The target was the ribonuclease VapC from Halobacteria.

Target sequence: MKVLDANFLIDYLKGDEAVKEFYEANGDESEQWVVPVPAYAEVLVGEGNLPAGDVEGARADLAWTEKHAVDEHTAVLAGEIADEIGPEGPFLDGVDAIVAAVGRELDAPVVSTDGDLTHDETKKVVDTEDYRN

Starting minibinder: SEEERKKRKKEIRKKSSEATEEAVKNAKNVKQAPIFVQEFEDFFRLNALVRFKDGSREEAEAIVDDDDDEEEVDEIIEELKEEVEEVAKR

Modelled complex:
Amino acid sequence: MKVLDANFLIDYLKGDEAVKEFYEANGDESEQWVVPVPAYAEVLVGEGNLPAGDVEGARADLAWTEKHAVDEHTAVLAGEIADEIGPEGPFLDGVDAIVAAVGRELDAPVVSTDGDLTHDETKKVVDTEDYRN
Amino acid sequence: SEEERKKRKKEIRKKSSEATEEAVKNAKNVKQAPIFVQEFEDFFRLNALVRFKDGSREEAEAIVDDDDDEEEVDEIIEELKEEVEEVAKR
Repeated sequence: MKVLDANFLIDYLKGDEAVKEFYEANGDESEQWVVPVPAYAEVLVGEGNLPAGDVEGARADLAWTEKHAVDEHTAVLAGEIADEIGPEGPFLDGVDAIVAAVGRELDAPVVSTDGDLTHDETKKVVDTEDYRN
Repeated sequence: SEEERKKRKKEIRKKSSEATEEAVKNAKNVKQAPIFVQEFEDFFRLNALVRFKDGSREEAEAIVDDDDDEEEVDEIIEELKEEVEEVAKR
């Protein structure tokens, strides 16, 4: 199981080779590719804000992923993760913290190239995998 | 123009995603089948990566040239869909 952030989805929609290579190199027969709903919303809102954007098209393009709804428990986990990173680590924004919380909730790595999610101090607390190495 | 090419890429991706999803909708053993649309200087490369529940994998590929018209693009995507349908029948 892999948990995907919004940047992974955006790079997938752009046809980024690193995303294709990561998908090809990763996952066994039971591999699930999970998108936290807030990350999914970021991508769809991005399409909706563009004059030439296509929300329905983005939904179709991402239909192969499984969506994970977030709840109060996820919010608590996000706060705990931010506290555990501590003062030497980055300040996670709300969506990055929720994505990390979904990773912890599902006991699955977060796939991201985000500097805060892949930061050395963050990696001490959250299992993260950079799709750009 | 770059704007026209970006719009064409989005349209190709949308049509390919819909075709691939339709091709596998009744396939009991397909886990997922993402479509990867890569842009090159003179063409787009479309790869449908089909993963089965048993862990096996199949791939279907198509090339859309910049000079293919809308009807030619639709035919290429239909051929890709047929290829995905064939690999999904196992």

Every structure and every change in binding described here was predicted by computation, and none was measured.

The first mutant carried R13→E, in the binder's first helix. The arginine had hydrogen-bonded to the backbone of the target's Y12 and L13 and rested against its L13 and D61. What happened to predicted binding was that it fell steeply, and the parent sequence was kept. The mutant could not be placed reliably on the target. Glutamate cannot donate hydrogen bonds to backbone carbonyls, and it probably also repelled D61.

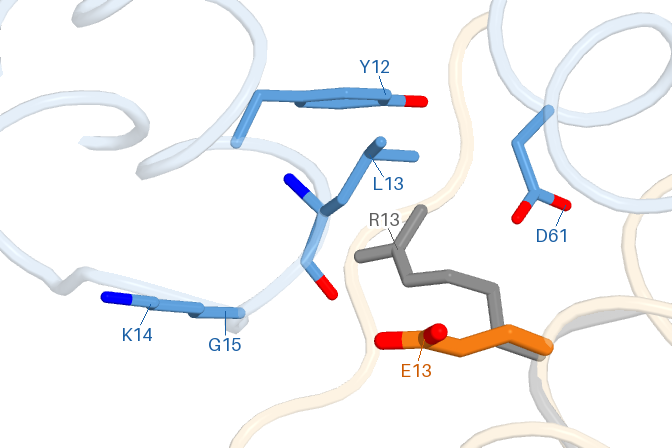
R13→E laid onto the parent's pose near target Y12, L13 and D61, with the old side chain gray, the new one orange and the target's residues blue. Dashes in these pictures mark polar contacts in a single prediction; the discussion ignores those that don't recur across predictions.

K31→F changed a binder loop lysine that lay against the target's E31. With this mutation, affinity was expected to decrease sharply, and it was dropped. No dependable complex emerged. An uncharged ring may have been a poor match for this polar, acidic stretch of the target.

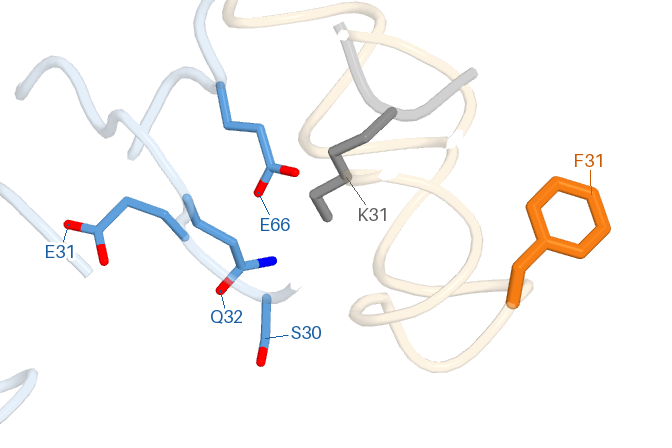
K31→F laid onto the parent's pose near target S30, E31 and Q32.

K14→T, in the first helix, replaced a lysine that formed a salt bridge with the target's D54 and touched its G57. What it produced was tighter predicted binding, and the mutant became the parent sequence. Threonine gave up the salt bridge but stayed against G57 and hydrogen-bonded to the target's D61. A short hydroxyl side chain probably suited this close approach better than a long, flexible one.

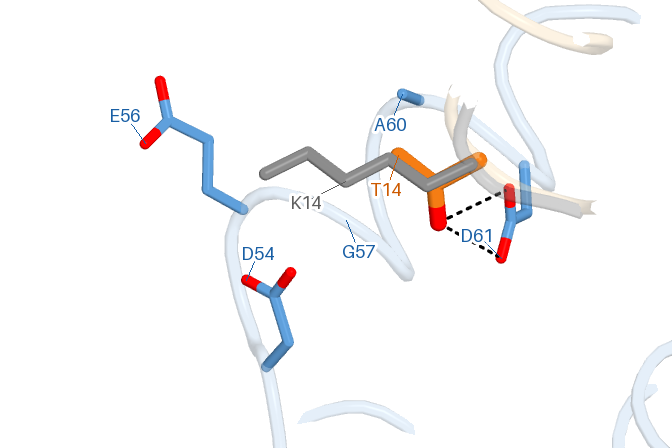
K14→T with target D54, G57 and D61.

E18→I altered a glutamate one helical turn further on that only grazed the target's A60. Predicted binding went down a long way, and the glutamate was retained. The model found no convincing placement for the mutant, and so faint an original contact did not explain the loss.

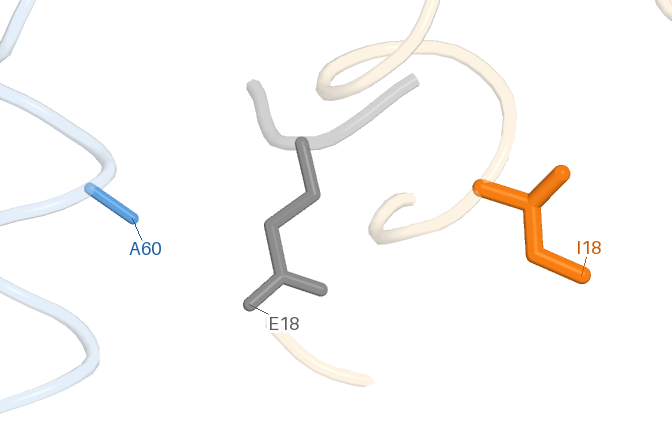
E18→I laid onto the parent's pose beside target A60.

Q38→F, in the binder's first strand, replaced a glutamine that hydrogen-bonded to the target's E17. In this case affinity was predicted to decrease, and the parent sequence stood. The ring lay against the target's G15, E17 and K20, but the added contact apparently did not repay the lost hydrogen bond.

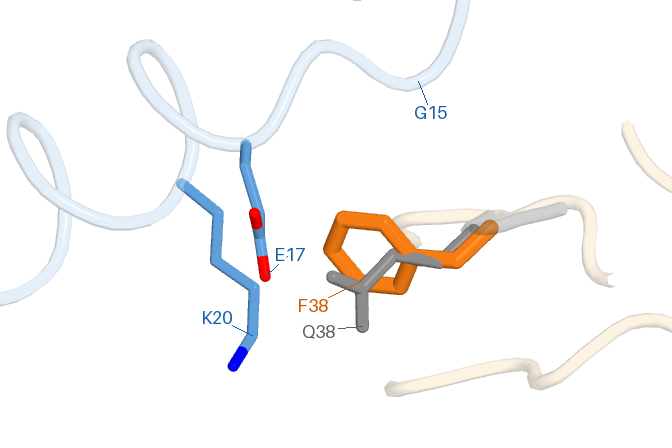
Q38→F with target G15, E17 and K20.

F36→L, in the same strand, changed a ring that nestled among the target's Y12, V19, K20 and Y23. The result was much weaker computed binding, and the mutation was discarded. Leucine touched the target's Y12, G15 and K20 but no longer reached V19 or Y23. Hydrophobicity alone seemed insufficient at a site that took a broad aromatic ring to fill.

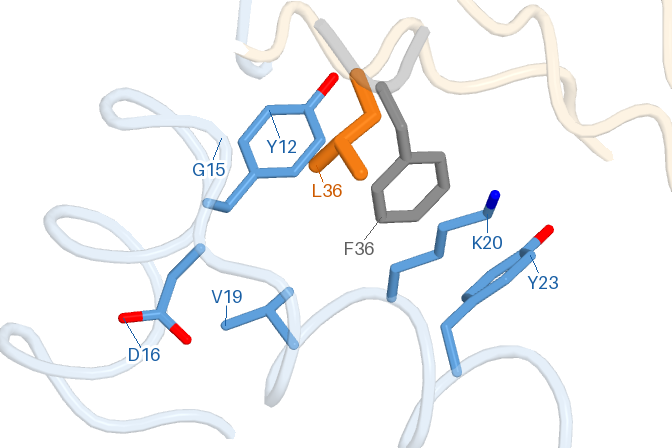
F36→L with target Y12, V19, K20 and Y23.

K31→R returned to the loop lysine, which in the current parent lay against the target's Q32. Binding went up in the prediction, and the mutation was carried forward alongside K14→T. Arginine settled against the target's S30, while the binder's L49 gained a backbone hydrogen bond with the target's Y23. Unlike phenylalanine, arginine preserved the positive charge and offered more hydrogen-bond donors, which plausibly suited the acidic loop opposite.

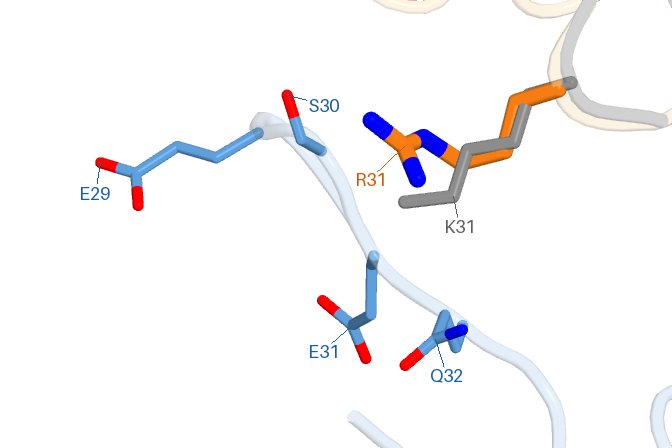
K31→R with target E29, S30, E31 and Q32.

I35→A shortened a first-strand residue whose backbone hydrogen-bonded to the target's Y12. With alanine there, affinity was expected to drop greatly, so isoleucine stayed. No trustworthy binding mode was found. Alanine has the same backbone groups, so the cause was perhaps indirect: the branched side chain may have held the strand in the shape that the bond required.

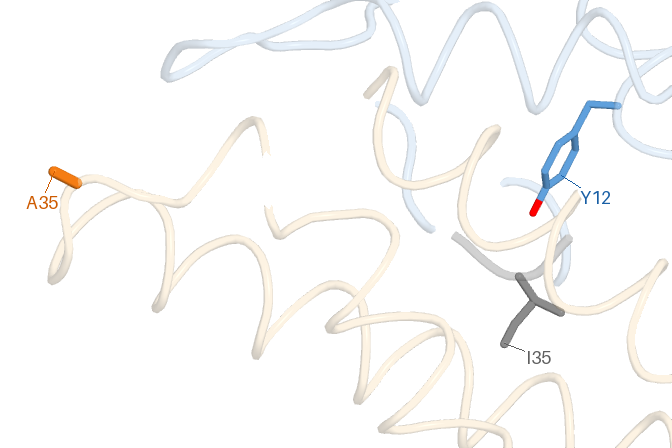
I35→A laid onto the parent's pose beside target Y12.

G55→E added a side chain in the binder's third strand, where glycine had only brushed the target's D28. It yielded far weaker predicted binding and was not adopted. The mutant's position on the target was left uncertain. The new negative charge may have repelled D28, or the binder's fold may have needed the backbone freedom of glycine.

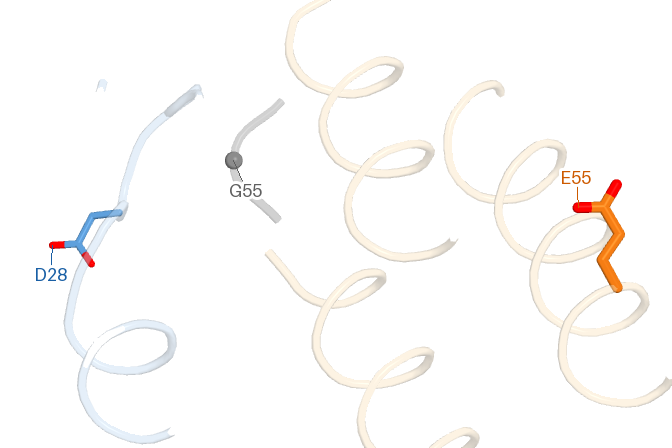
G55→E laid onto the parent's pose beside target D28.

R51→Y, in the second strand, replaced an arginine that lay along the target's Y23 and hydrogen-bonded to the backbone of its Y23 and N26. Modelled binding fell heavily, and the parent sequence was unchanged. Tyrosine touched the target's Y23, G27 and D28 and bonded to the backbone of its E24, but the original hydrogen bonds were gone. Carbonyls exposed at the end of a helix favor a positively charged donor, and a lone hydroxyl was probably a poor substitute.

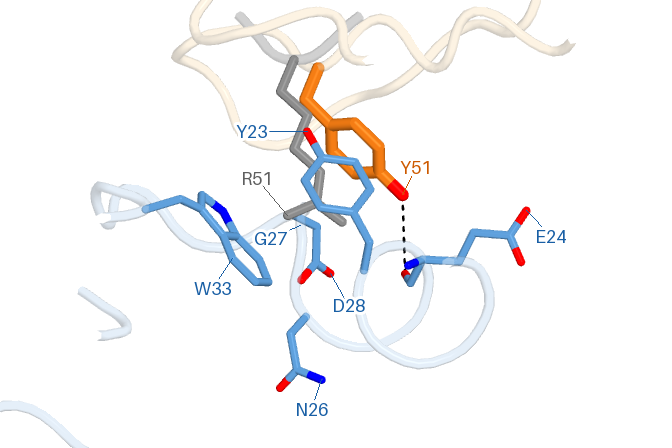
R51→Y with target Y23, E24, N26, G27 and D28.

S17→K, in the first helix, replaced a serine that hydrogen-bonded to the target's D61. Affinity was predicted to decrease greatly with this mutation, which was set aside. Lysine leaned on the target's A60 and D61 without forming a salt bridge. The binder's T14 lost its contacts with the target's G57 and D61, and the binder's K10 lost its salt bridge to the target's E47. Despite its complementary charge, the longer side chain seemed to have pushed the helix out of place.

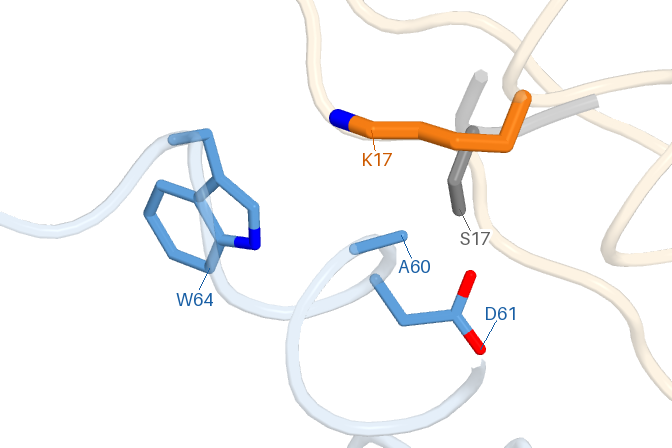
S17→K with target A60, D61 and W64.

R13→E was tried again, now in the parent carrying T14 and R31, where the arginine still bonded to the backbone of the target's Y12 and L13 and touched its D61. It produced much weaker predicted binding and was again rejected. This time a complex could be modelled, with the glutamate close to the like charge of D61. The arginine's hydrogen bonds had vanished, as had the bond from the binder's T14 to D61, supporting the earlier inference of repulsion and lost donors.

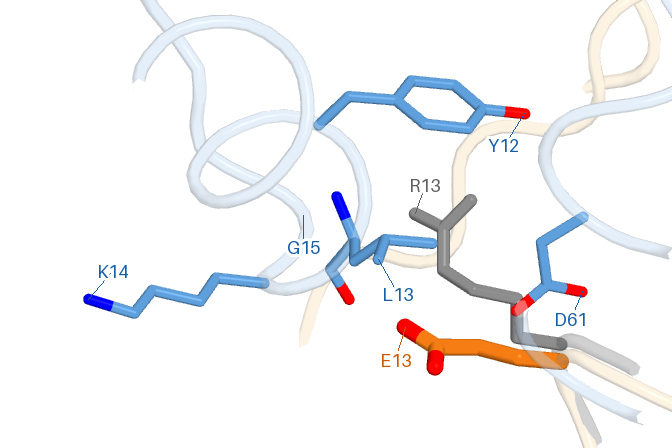
R13→E with target Y12, L13 and D61.

R51→L revisited the arginine that lay on the target's Y23 and bonded to the backbone of its Y23 and N26. Predicted binding went down markedly, and arginine remained. Leucine made only glancing contact with the target's Y23 and D28. Since neither an aromatic nor an aliphatic replacement served, the position appeared to need arginine's combination of reach, charge and hydrogen bonding.

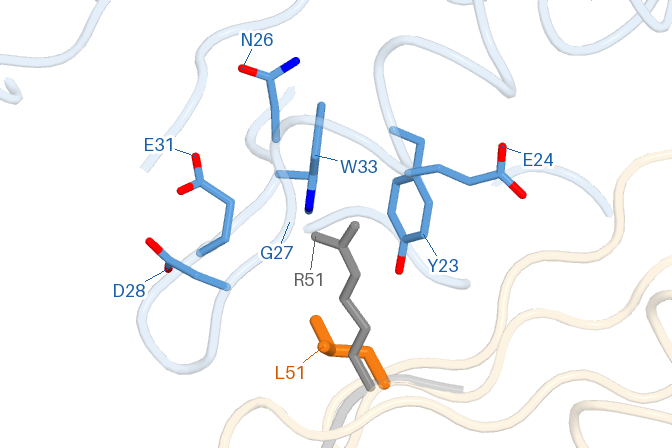
R51→L with target Y23, N26 and D28.

Q38→I changed the first-strand glutamine, which by now only skimmed the target's E17 and K20. With isoleucine, affinity was expected to decrease steeply, and the mutation was abandoned. The model gave no credible arrangement of the two proteins. The glutamine's slight contacts did not account for so large an effect.

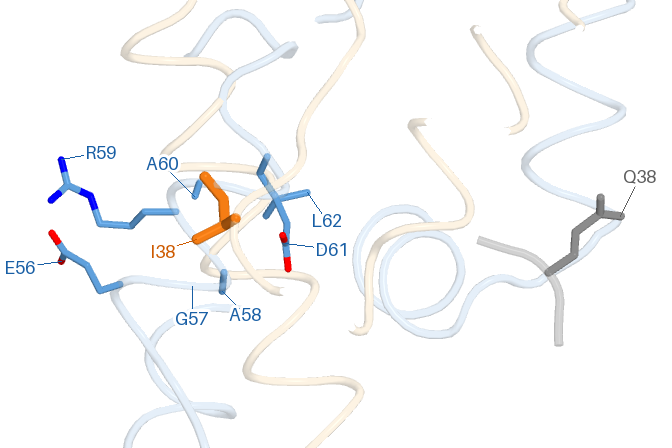
Q38→I laid onto the parent's pose, shown with target residues E56 to L62.

K9→F, in the first helix, replaced a lysine that hydrogen-bonded to the backbone of the target's K14. What this produced was tighter computed binding, and it joined the parent sequence. The ring rested against that same target lysine. It probably covered the hydrocarbon part of the side chain while removing a nearby like charge, gains that seemed to outweigh the lost hydrogen bond.

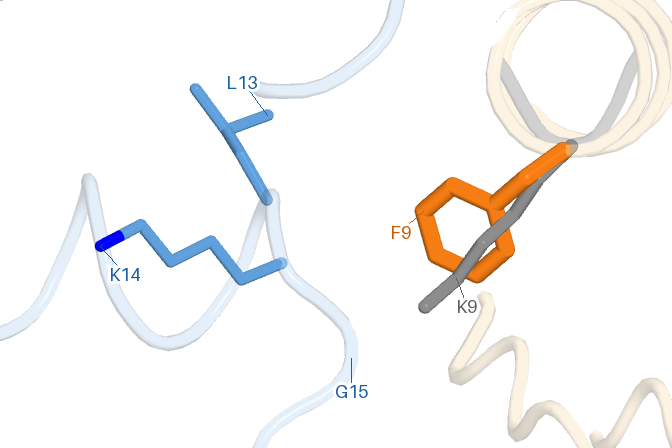
K9→F with target L13, K14 and G15.

Q38→F was then repeated in this new parent, whose glutamine lay at the fringe of the target's G15, E17 and K20. Predicted binding stayed about where it was, and the parent sequence was kept. The ring touched those same residues, while the binder's R45 and E59 gained salt bridges to the target's E17 and K20, respectively. The glutamine no longer had a hydrogen bond to lose, which may explain why the exchange cost less than before.

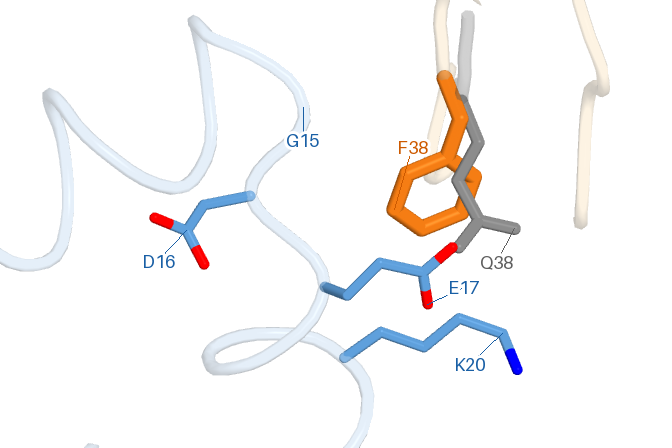
Q38→F with target G15, E17 and K20.

The best design overall carried K9→F + K14→T + K31→R. It was predicted to bind far better than the starting minibinder, through a confidently modelled interface.

Final minibinder: SEEERKKRFKEIRTKSSEATEEAVKNAKNVRQAPIFVQEFEDFFRLNALVRFKDGSREEAEAIVDDDDDEEEVDEIIEELKEEVEEVAKR

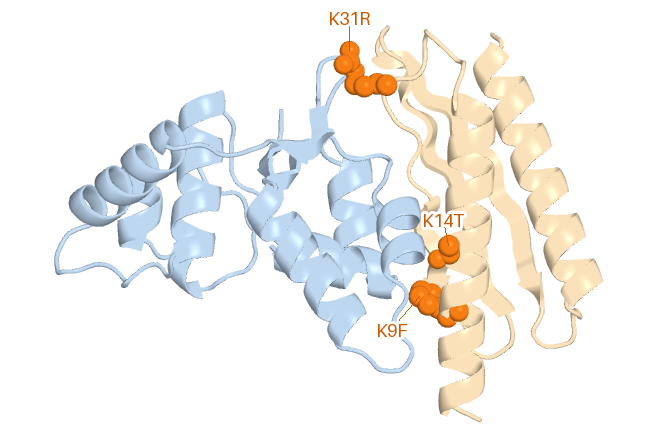
The whole final complex, with the target pale blue, the binder pale orange and the side chains that differ from the start as orange spheres.

The predictions favored a binder that gripped two neighboring regions of the target. Around the target's D61, the binder's first helix did best with arginine at 13, which formed a salt bridge to D61 and bonded to the backbone of the target's L13, and with small hydroxyl side chains at 14 and 17. Phenylalanine at 9 extended this surface over the target's K14. Around the target's Y12 and Y23, the preferred residues were phenylalanine at 36, isoleucine at 35 and arginine at 51, whose side chain reached the backbone at the end of the target helix. The binder's Q32, P34 and L49 also lay against Y23, and its R57 bonded to the nearby backbone, though none of these was varied. At 31, facing the target's acidic loop, arginine was favored over lysine.

The predictions argued against acidic side chains at 13 and 55, a long side chain at 17, smaller ones at 35 and 36, and an aromatic ring at 31 or leucine or tyrosine at 51. Even the lightly touching positions 18 and 38 did not tolerate isoleucine, and phenylalanine at 38 was neutral at best, so added hydrophobic contact was no guarantee of better predicted binding.